The starting design is a nanobody that sits against a mostly helical face of its target, a glycosyltransferase from Actinomycetota. CDR3 makes much of the contact, with help from CDR1, CDR2 and the framework.

Target sequence: MTSYGQRVSRVHLAIESVGRGTLKPSRLILWLDDPEAFRALPRELVRLQARGLEVRLTENLGPHTKYYPYVASLQAHHLPLVTADDDIVYPRRWLHALYASYLAHPLDISCHWANRVKTGDNTIADYAQWLPCRSTEPRSDHFALGVSGVIYPPMMLDALARLGTRFTVVSPTADDIWLHWAALQTGLHIRQVSKTPRHFPLIPGTQQVTLRAGNVEQNGNDRWISGLYTAEDLQLLTAVPTRG

Starting nanobody sequence: QVQLVESGGGSVQAGGSLRLSCAASGTTLSDYFVGWFRQAPGKEREGVAALYGRTGTLYYADSVKGRFTVSLDNAKNTVYLQMNSLKPEDTALYYCAAIYLDDSNPTTLNVKRYWGQGTQVTVSA

Structure prediction before any mutation:
């Protein structure tokens, strides 16, 4: 999890929602990129540190800050990583559902919300045309949305560590695009944990910053997609392995 | 030219064992993610077992854990899948894959994916 600016004063609500779940994470890490915020933590975060929250300082990697510092911190990965946003109130079974899917399918990426990558005319269609997934089947054309949480298996984490910081060039503002593209390279599939995709309530007072950032990045998603995915990648998204 | 050639498939009764081999030519597998995928008729391809050549880290599907073992022989440049306690549901076409993720060029992604032709495994009840 990462947080910045005014959101640091409210992120404890997201962290408490994870901590009150039916399954507890073995580690819960908040990555900060502001040395001032790190030195002067809100009292609520200091209390959470006493209860086992790790608060760590790292460089600003934009949206990639929530996962990449962890990925880079280990020589080899043996545990899955769950990503979470700093502005969501998660339900009690949120982490349990992701982890249960991981235990059953340790070579799949699992999420609460996936969209389907739309292809046609030998191209990837505009990001806005991608419709929600209505299946629990594992597929390479499932695009996991970080907003509802994703669990990544150790093989995916080792692949991300090997790919390094290339996202700073090819997808600096869109972590979901980079993470889907990376999954596609590994041959790992993406599984939605239920037939109906789920989203969860936002923490009040965070929406104005999110809406402005979302509006700017919507036009940028198709730019990153067109520069990142190759014709070979498009073949993987449209391929039917039983034909070939 | 990089080539992957699978061998060791065949028919076996339930409870039996097979050893699949994937011999690589045109590259060395020491920095690759190497592994086995399988596809049964009418089903999606699924990951079975994999190894990261750089770290020796092993990855297994839950359905094969404790029964299957993946290994890499660097001298022979060959990936093995030892399959023990075979079940009828293990019946599938088994593919070898090798995936290279190179970060040596800061401005260019160098990703290479190679697939074998597959070897059939049939487990009778």
């Amino acid at each position: 999890m990462t947080s910045y600016g005014q959101r640091v004063s409210r992120v404890h609500l997201a962290i408490e929602s994870v901590g009150r779940g039916t399954l507890k994470p073995s580690r819960l890490i908040l990555w900060l990129d502001d040395p001032e915020a790190f030195r002067a933590l809100p009292r609520e975060l200091v209390r959470l540190q006493a209860r086992g929250l790790e608060v760590r300082l790292t460089e600003n990697l934009g949206p990639h800050t929530k996962y990449y510092p962890y990925v880079a911190s280990l020589q080899a990965h043996h545990l899955p990583l769950v990503t979470a946003d700093d502005d969501i109130v998660y339900p009690r079974r949120w982490l349990h559902a992701l982890y249960a899917s991981y235990l059953a399918h340790p070579l799949d990426i699992s999420c609460h919300w996936a969209n389907r990558v739309k292809t046609g005319d030998n191209t990837i269609a505009d990001y806005a045309q991608w419709l929600p997934c209505r299946s629990t089947e594992p597929r390479s054309d499932h695009f996991a949305l970080g907003v509802s949480g994703v669990i990544y298996p150790p093989m995916m984490l080792d692949a991300l560590a090997r790919l390094g910081t290339r996202f700073t060039v090819v997808s600096p503002t869109a972590d979901d695009i980079w993470l889907h593209w990376a999954a596609l390279q590994t041959g790992l599939h993406i599984r939605q944990v239920s037939k109906t995709p789920r989203h969860f309530p936002l923490i009040p007072g965070t929406q104005q910053v999110t809406l402005r950032a979302g509006n700017v990045e919507q036009n940028g998603n198709d730019r990153w997609i067109s520069g990142l995915y190759t014709a070979e990648d498009l073949q993987l998204l449209t391929a039917v392995p039983t034909r070939g | 030219q990089v080539q992957l050639v699978e061998s060791g498939g065949g028919s076996v009764q339930a409870g039996g064992s097979l050893r699949l081999s994937c011999a690589a030519s045109g590259t060395t597998l020491s920095d690759y993610f190497v592994g086995w995928f399988r596809q049964a008729p009418g089903k999606e391809r699924e990951g079975v077992a994999a190894l990261y050549g750089r770290t020796g880290t092993l990855y297994y599907a839950d359905s094969v854990k404790g029964r299957f073992t993946v290994s890499l022989d660097n001298a022979k440049n060959t990936v093995y899948l030892q399959m023990n306690s075979l079940k009828p549901e293990d019946t599938a076409l088994y593919y070898c894959a090798a995936i290279y993720l190179d970060d040596s060029n800061p401005t260019t992604l160098n990703v290479k994916r190679y697939w074998g032709q597959g070897t059939q495994v049939t487990v009778s009840a």

Residues are numbered sequentially along each chain, not by an antibody scheme. The binder's F33, A50 and Y59 gather around the target's M155, while CDR3 runs from the target's R162 and R166, past W181, to E232 and D233. All structures and changes in binding described here come from computation, not experiment. Each step mutates the parent, meaning the best design so far, and all mutations are in the binder.

Q: What does R113Y, in CDR3, do to the starting design?

A: Predicted affinity falls sharply. R113 hydrogen-bonds to the target's Q185, packs against Q185, E232 and L236, and forms salt bridges with E232 and D233. The tyrosine variant cannot be placed with confidence, plausibly because a neutral ring cannot pair with this acidic patch. The parent stays.

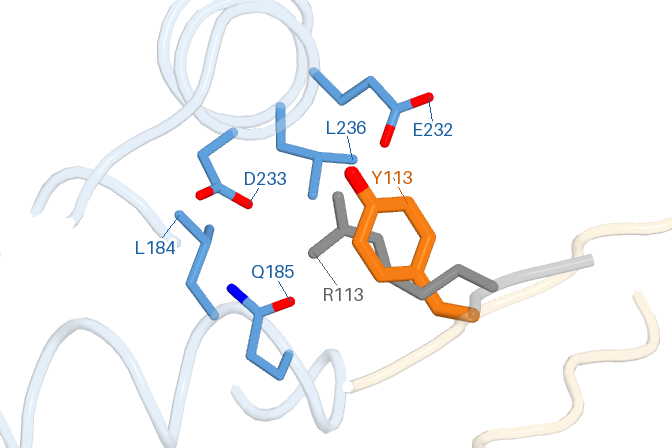
R113Y near the target's Q185, E232, D233 and L236, with the old side chain gray, the new one orange and target residues blue. Dashes in these pictures mark polar contacts in a single prediction; a bond that most other predictions lack is treated as absent in the text.

Q: How does R54Y, in CDR2, fare?

A: It ranks far worse and is dropped. R54 lies near the like-charged R162 of the target, so replacing it might seem helpful. Tyrosine only grazes R162, and the binder's D102 gains a backbone hydrogen bond to the target's R166. These contacts do not explain the loss.

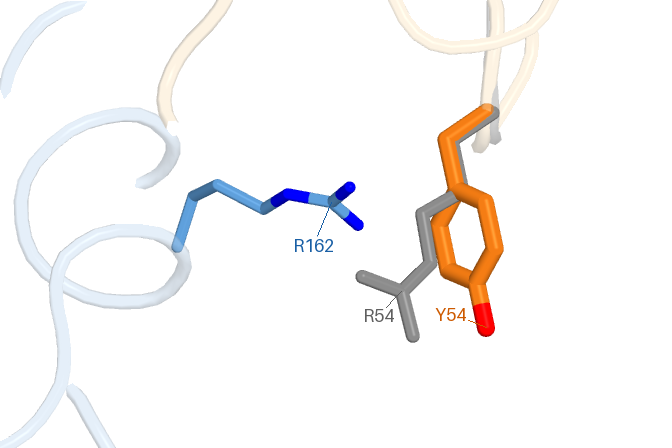
R54Y beside the target's R162.

Q: What happens with D102Y, in CDR3?

A: The predicted effect is negative, so D102 stays. Aspartate forms a salt bridge with the target's R162, whereas tyrosine merely brushes R162 and R166. Losing the charge pair is the likely cost.

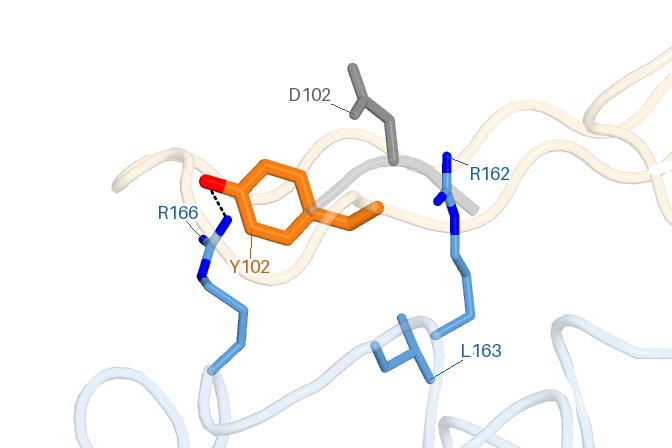
D102Y with the target's R162, L163 and R166.

Q: What is the effect of L109F, in CDR3?

A: Predicted affinity falls, and leucine is kept. L109 packs against the target's R166, W178 and W181. Phenylalanine retains these neighbors and also reaches V170 and L228. Touching more does not guarantee a better fit, and the rigid ring may suit this hydrophobic site less well.

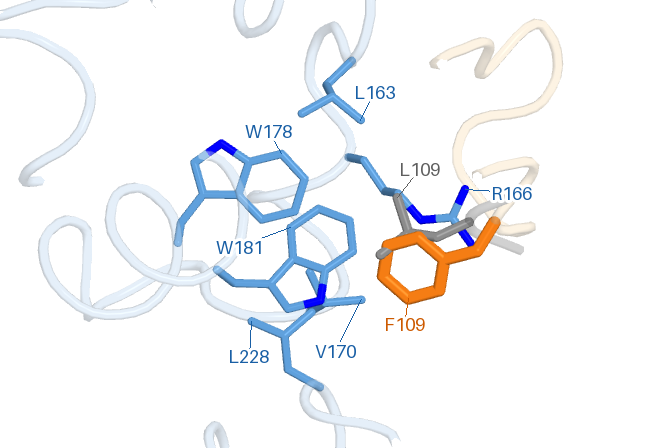
L109F among the target's R166, V170, W178, W181 and L228.

Q: How does F33K, in CDR1, compare with the parent?

A: The variant ranks far worse and is discarded. F33 rests on the target's M155, D158 and A159, and with lysine no reliable binding pose emerges. Although lysine could in principle pair with D158, it probably cannot replace the ring's nonpolar packing.

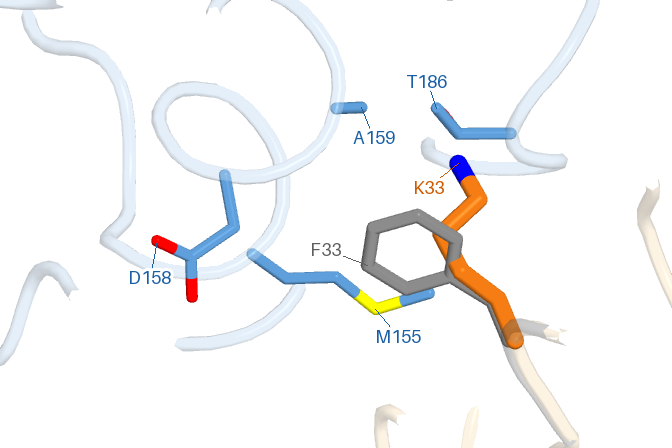
F33K, laid onto the parent's pose, with the target's M155, D158, A159 and T186.

Q: What follows from L101W, in CDR3?

A: The predicted effect is strongly negative. L101 packs against the target's A159, R162 and L163 and makes a backbone hydrogen bond to R162. Tryptophan leaves the pose uncertain, perhaps because it is too bulky to lie against this helix. The parent is unchanged.

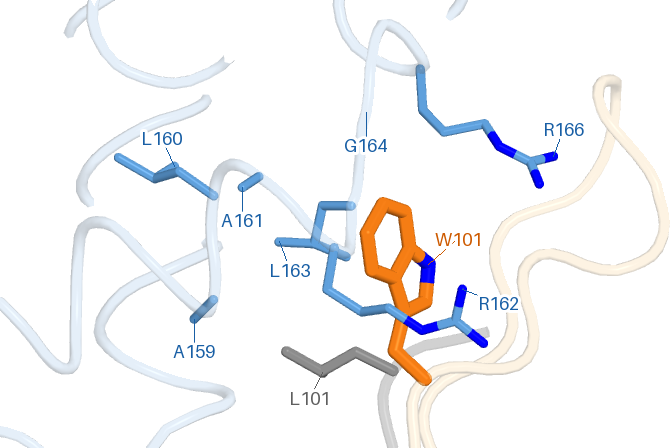
L101W, laid onto the parent's pose, near the target's A159, R162, L163 and R166.

Q: What does F33Y, in CDR1, do?

A: Predicted affinity falls steeply, so F33 remains. Tyrosine adds only a hydroxyl to the ring that sits on the target's M155, D158 and A159, yet the complex is no longer confidently modelled. Together with F33K, this suggests a snug site that tolerates added polarity poorly.

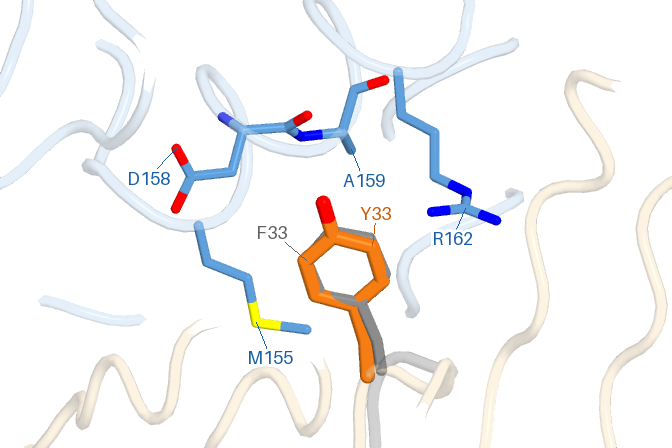
F33Y with the target's M155, D158, A159 and R162.

Q: How does Y100W, in CDR3, turn out?

A: It ranks worse and is set aside. Y100 has no stable contact with the target, and tryptophan just skims the target's R162. The binder's D102 gains a backbone hydrogen bond to the target's R166, so the contacts offer no clear reason for the decline.

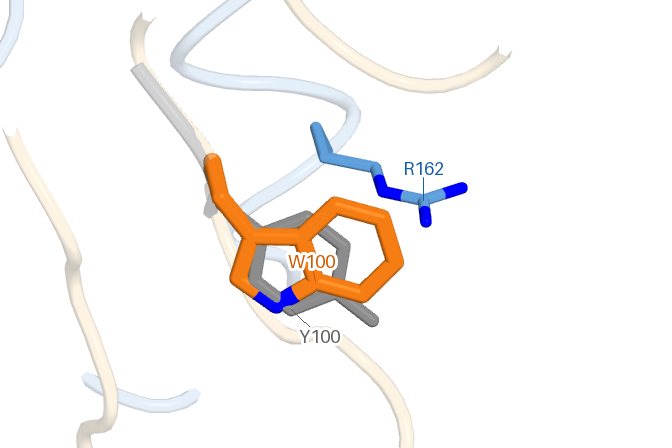
Y100W near the target's R162.

Q: What happens when L101I and T107N, both in CDR3, are made together?

A: Predicted affinity rises, and this variant becomes the parent. Isoleucine keeps leucine's packing on the target's A159, R162 and L163, along with the backbone hydrogen bond to R162. T107 lightly touches the target's R166, while asparagine makes no lasting contact. The binder's I99 also loses its packing on the target's T186. The contacts do not account for the gain, and neither mutation can be credited alone.

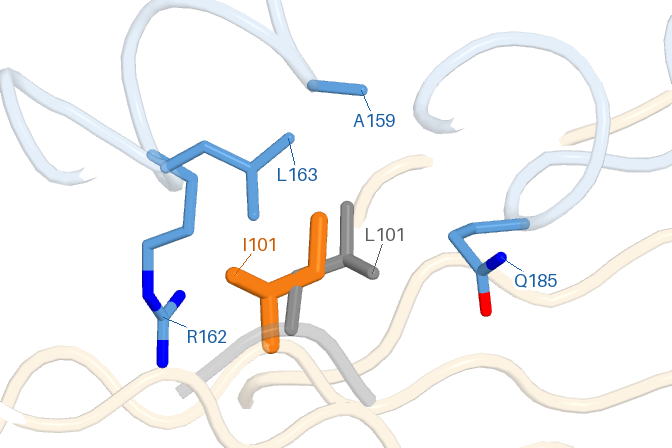
L101I with the target's A159, R162, L163 and Q185.

Q: What is the result of T108V, in CDR3?

A: The design ranks better, and V108 is carried forward. Both residues hydrogen-bond to the target's R166 through the backbone, so that bond does not need threonine's hydroxyl. The binder's I99 regains its packing on the target's T186, which hints that valine helps indirectly by settling the loop.

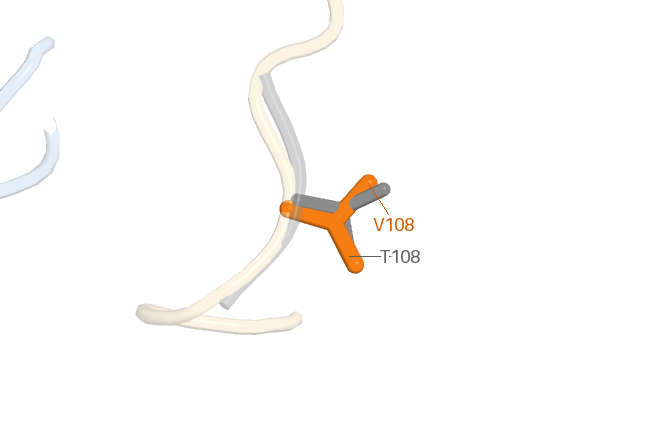
T108V, with no target residue close enough to be drawn.

Q: How does P106S, in CDR3, affect the design?

A: Its predicted effect is negative, and proline stays. Either residue makes only glancing contact with the target's R166, but with serine the binder's D103 loses its backbone hydrogen bond to R166. Proline restricts backbone motion and may hold the loop in shape for that bond.

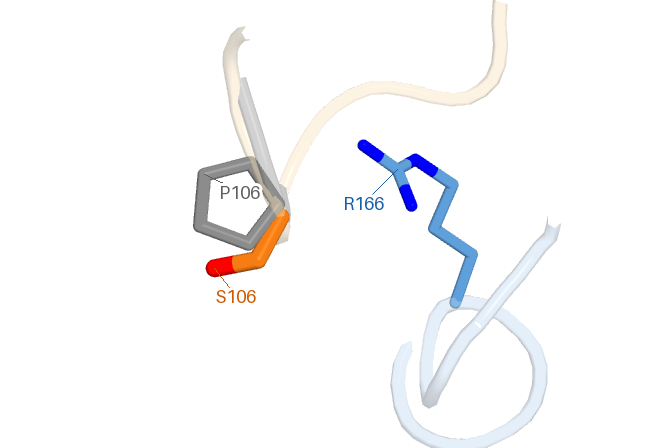
P106S near the target's R166.

Q: What do N107F and V111F, both in CDR3, do together?

A: The pair ranks far worse and is not kept. Position 107 only brushes the target's V169 in this comparison, before and after. F111 packs on the target's W181 and Q185, just as V111 does. The added bulk finds no new partners and may crowd the loop, but the cost cannot be assigned to either mutation.

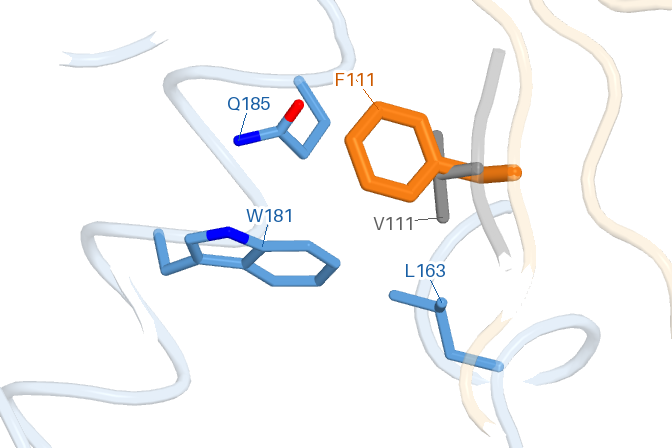
V111F with the target's L163, W181 and Q185.

Q: How do I101Q and N105W, both in CDR3, fare together?

A: Predicted affinity falls a long way, and the parent stands. I101 packs on the target's A159, R162 and L163, with a backbone hydrogen bond to R162, while N105 has one to R166. The variant has no dependable pose. A polar amide at a nonpolar contact, a bulky ring in the loop, or both could be responsible.

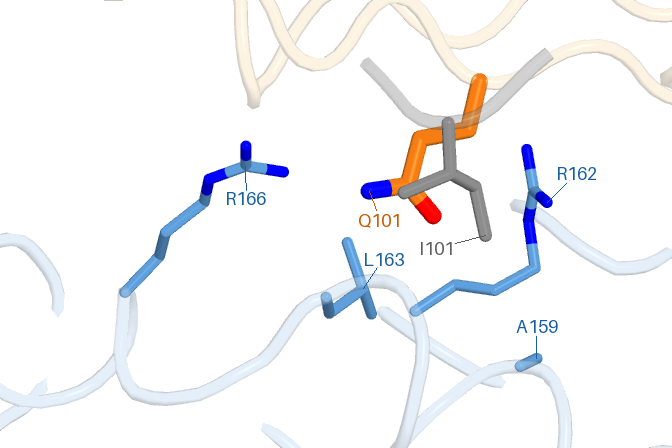
I101Q with the target's A159, R162, L163 and R166.

Q: What does Y52N, in CDR2, bring?

A: The predicted effect is positive, making this the new parent. Y52 hardly reaches the target's D158 and R162, whereas the smaller asparagine hydrogen-bonds to R162. Other contacts with that arginine shift too: the binder's D31 gains a backbone hydrogen bond and F33 gains packing, while I101 loses its backbone hydrogen bond and D103 its salt bridge. R162 seems to find a more favorable arrangement toward CDR1 and CDR2.

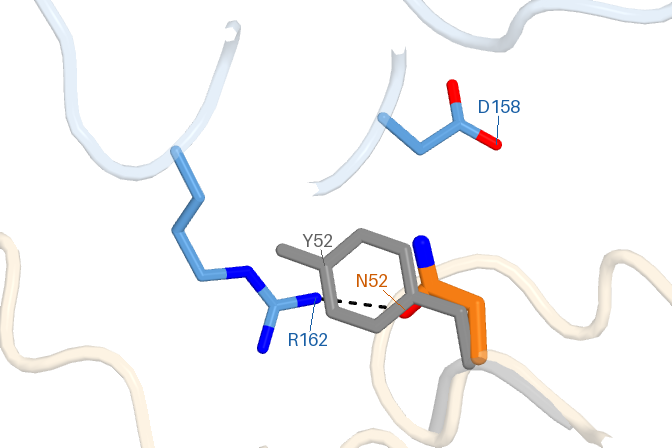
Y52N with the target's D158 and R162.

Q: What comes of Y100W with I101L, both in CDR3?

A: Predicted affinity is about the same, so the parent is retained. Neither residue at 100 holds a stable contact with the target, and leucine packs on the target's A159, R162 and L163 as isoleucine does. Y100W alone ranked worse in the starting design, so either the changed surroundings tolerate it or I101L offsets it.

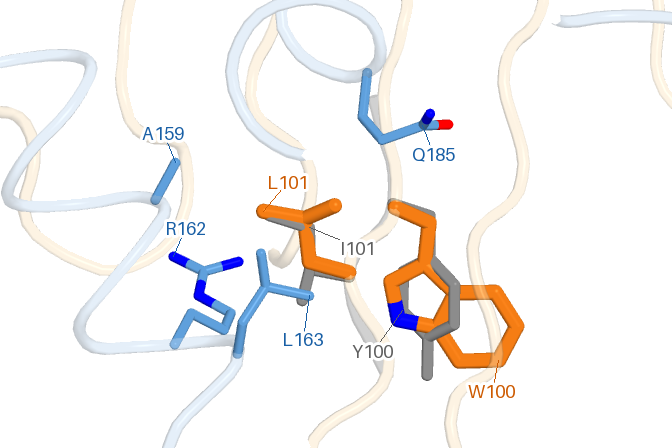
I101L and Y100W with the target's A159, R162, L163 and Q185.

The best design overall carries Y52N, L101I, T107N and T108V. It ranks far better than the start, and its interface is modelled with confidence.

Final nanobody sequence: QVQLVESGGGSVQAGGSLRLSCAASGTTLSDYFVGWFRQAPGKEREGVAALNGRTGTLYYADSVKGRFTVSLDNAKNTVYLQMNSLKPEDTALYYCAAIYIDDSNPNVLNVKRYWGQGTQVTVSA

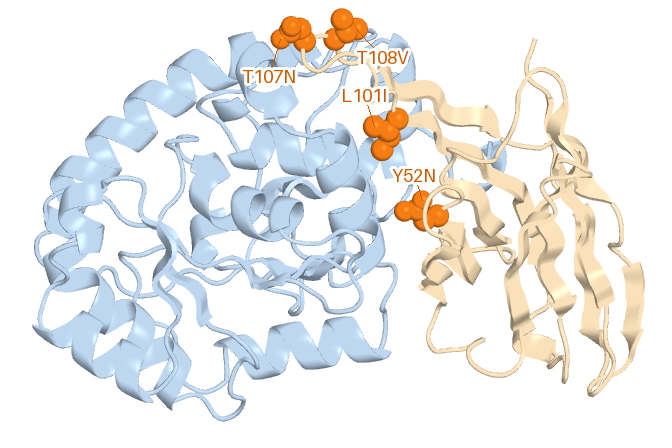
The final complex, with the target pale blue, the binder pale orange and side chains that differ from the start as orange spheres.

For this target, the predictions favor compact nonpolar packing with well-placed polar partners. The binder does best with phenylalanine at 33 against the target's M155 and A159, isoleucine or leucine at 101 against A159 and L163, and leucine at 109 against W178 and W181. Arginine at 113 complements the target's E232 and D233, and asparagine at 52 offers R162 a hydrogen bond.

The target's R166 is held by backbone hydrogen bonds from the binder's 103, 105 and 108, with proline favored at 106 and valine at 108. R54 and D102 are worth keeping over tyrosine, even though D102's salt bridge is not seen in the final model. The predictions argue against lysine or tyrosine at 33, removing the charge at 113, and adding aromatic bulk to CDR3, which improves the ranking in none of the variants tried.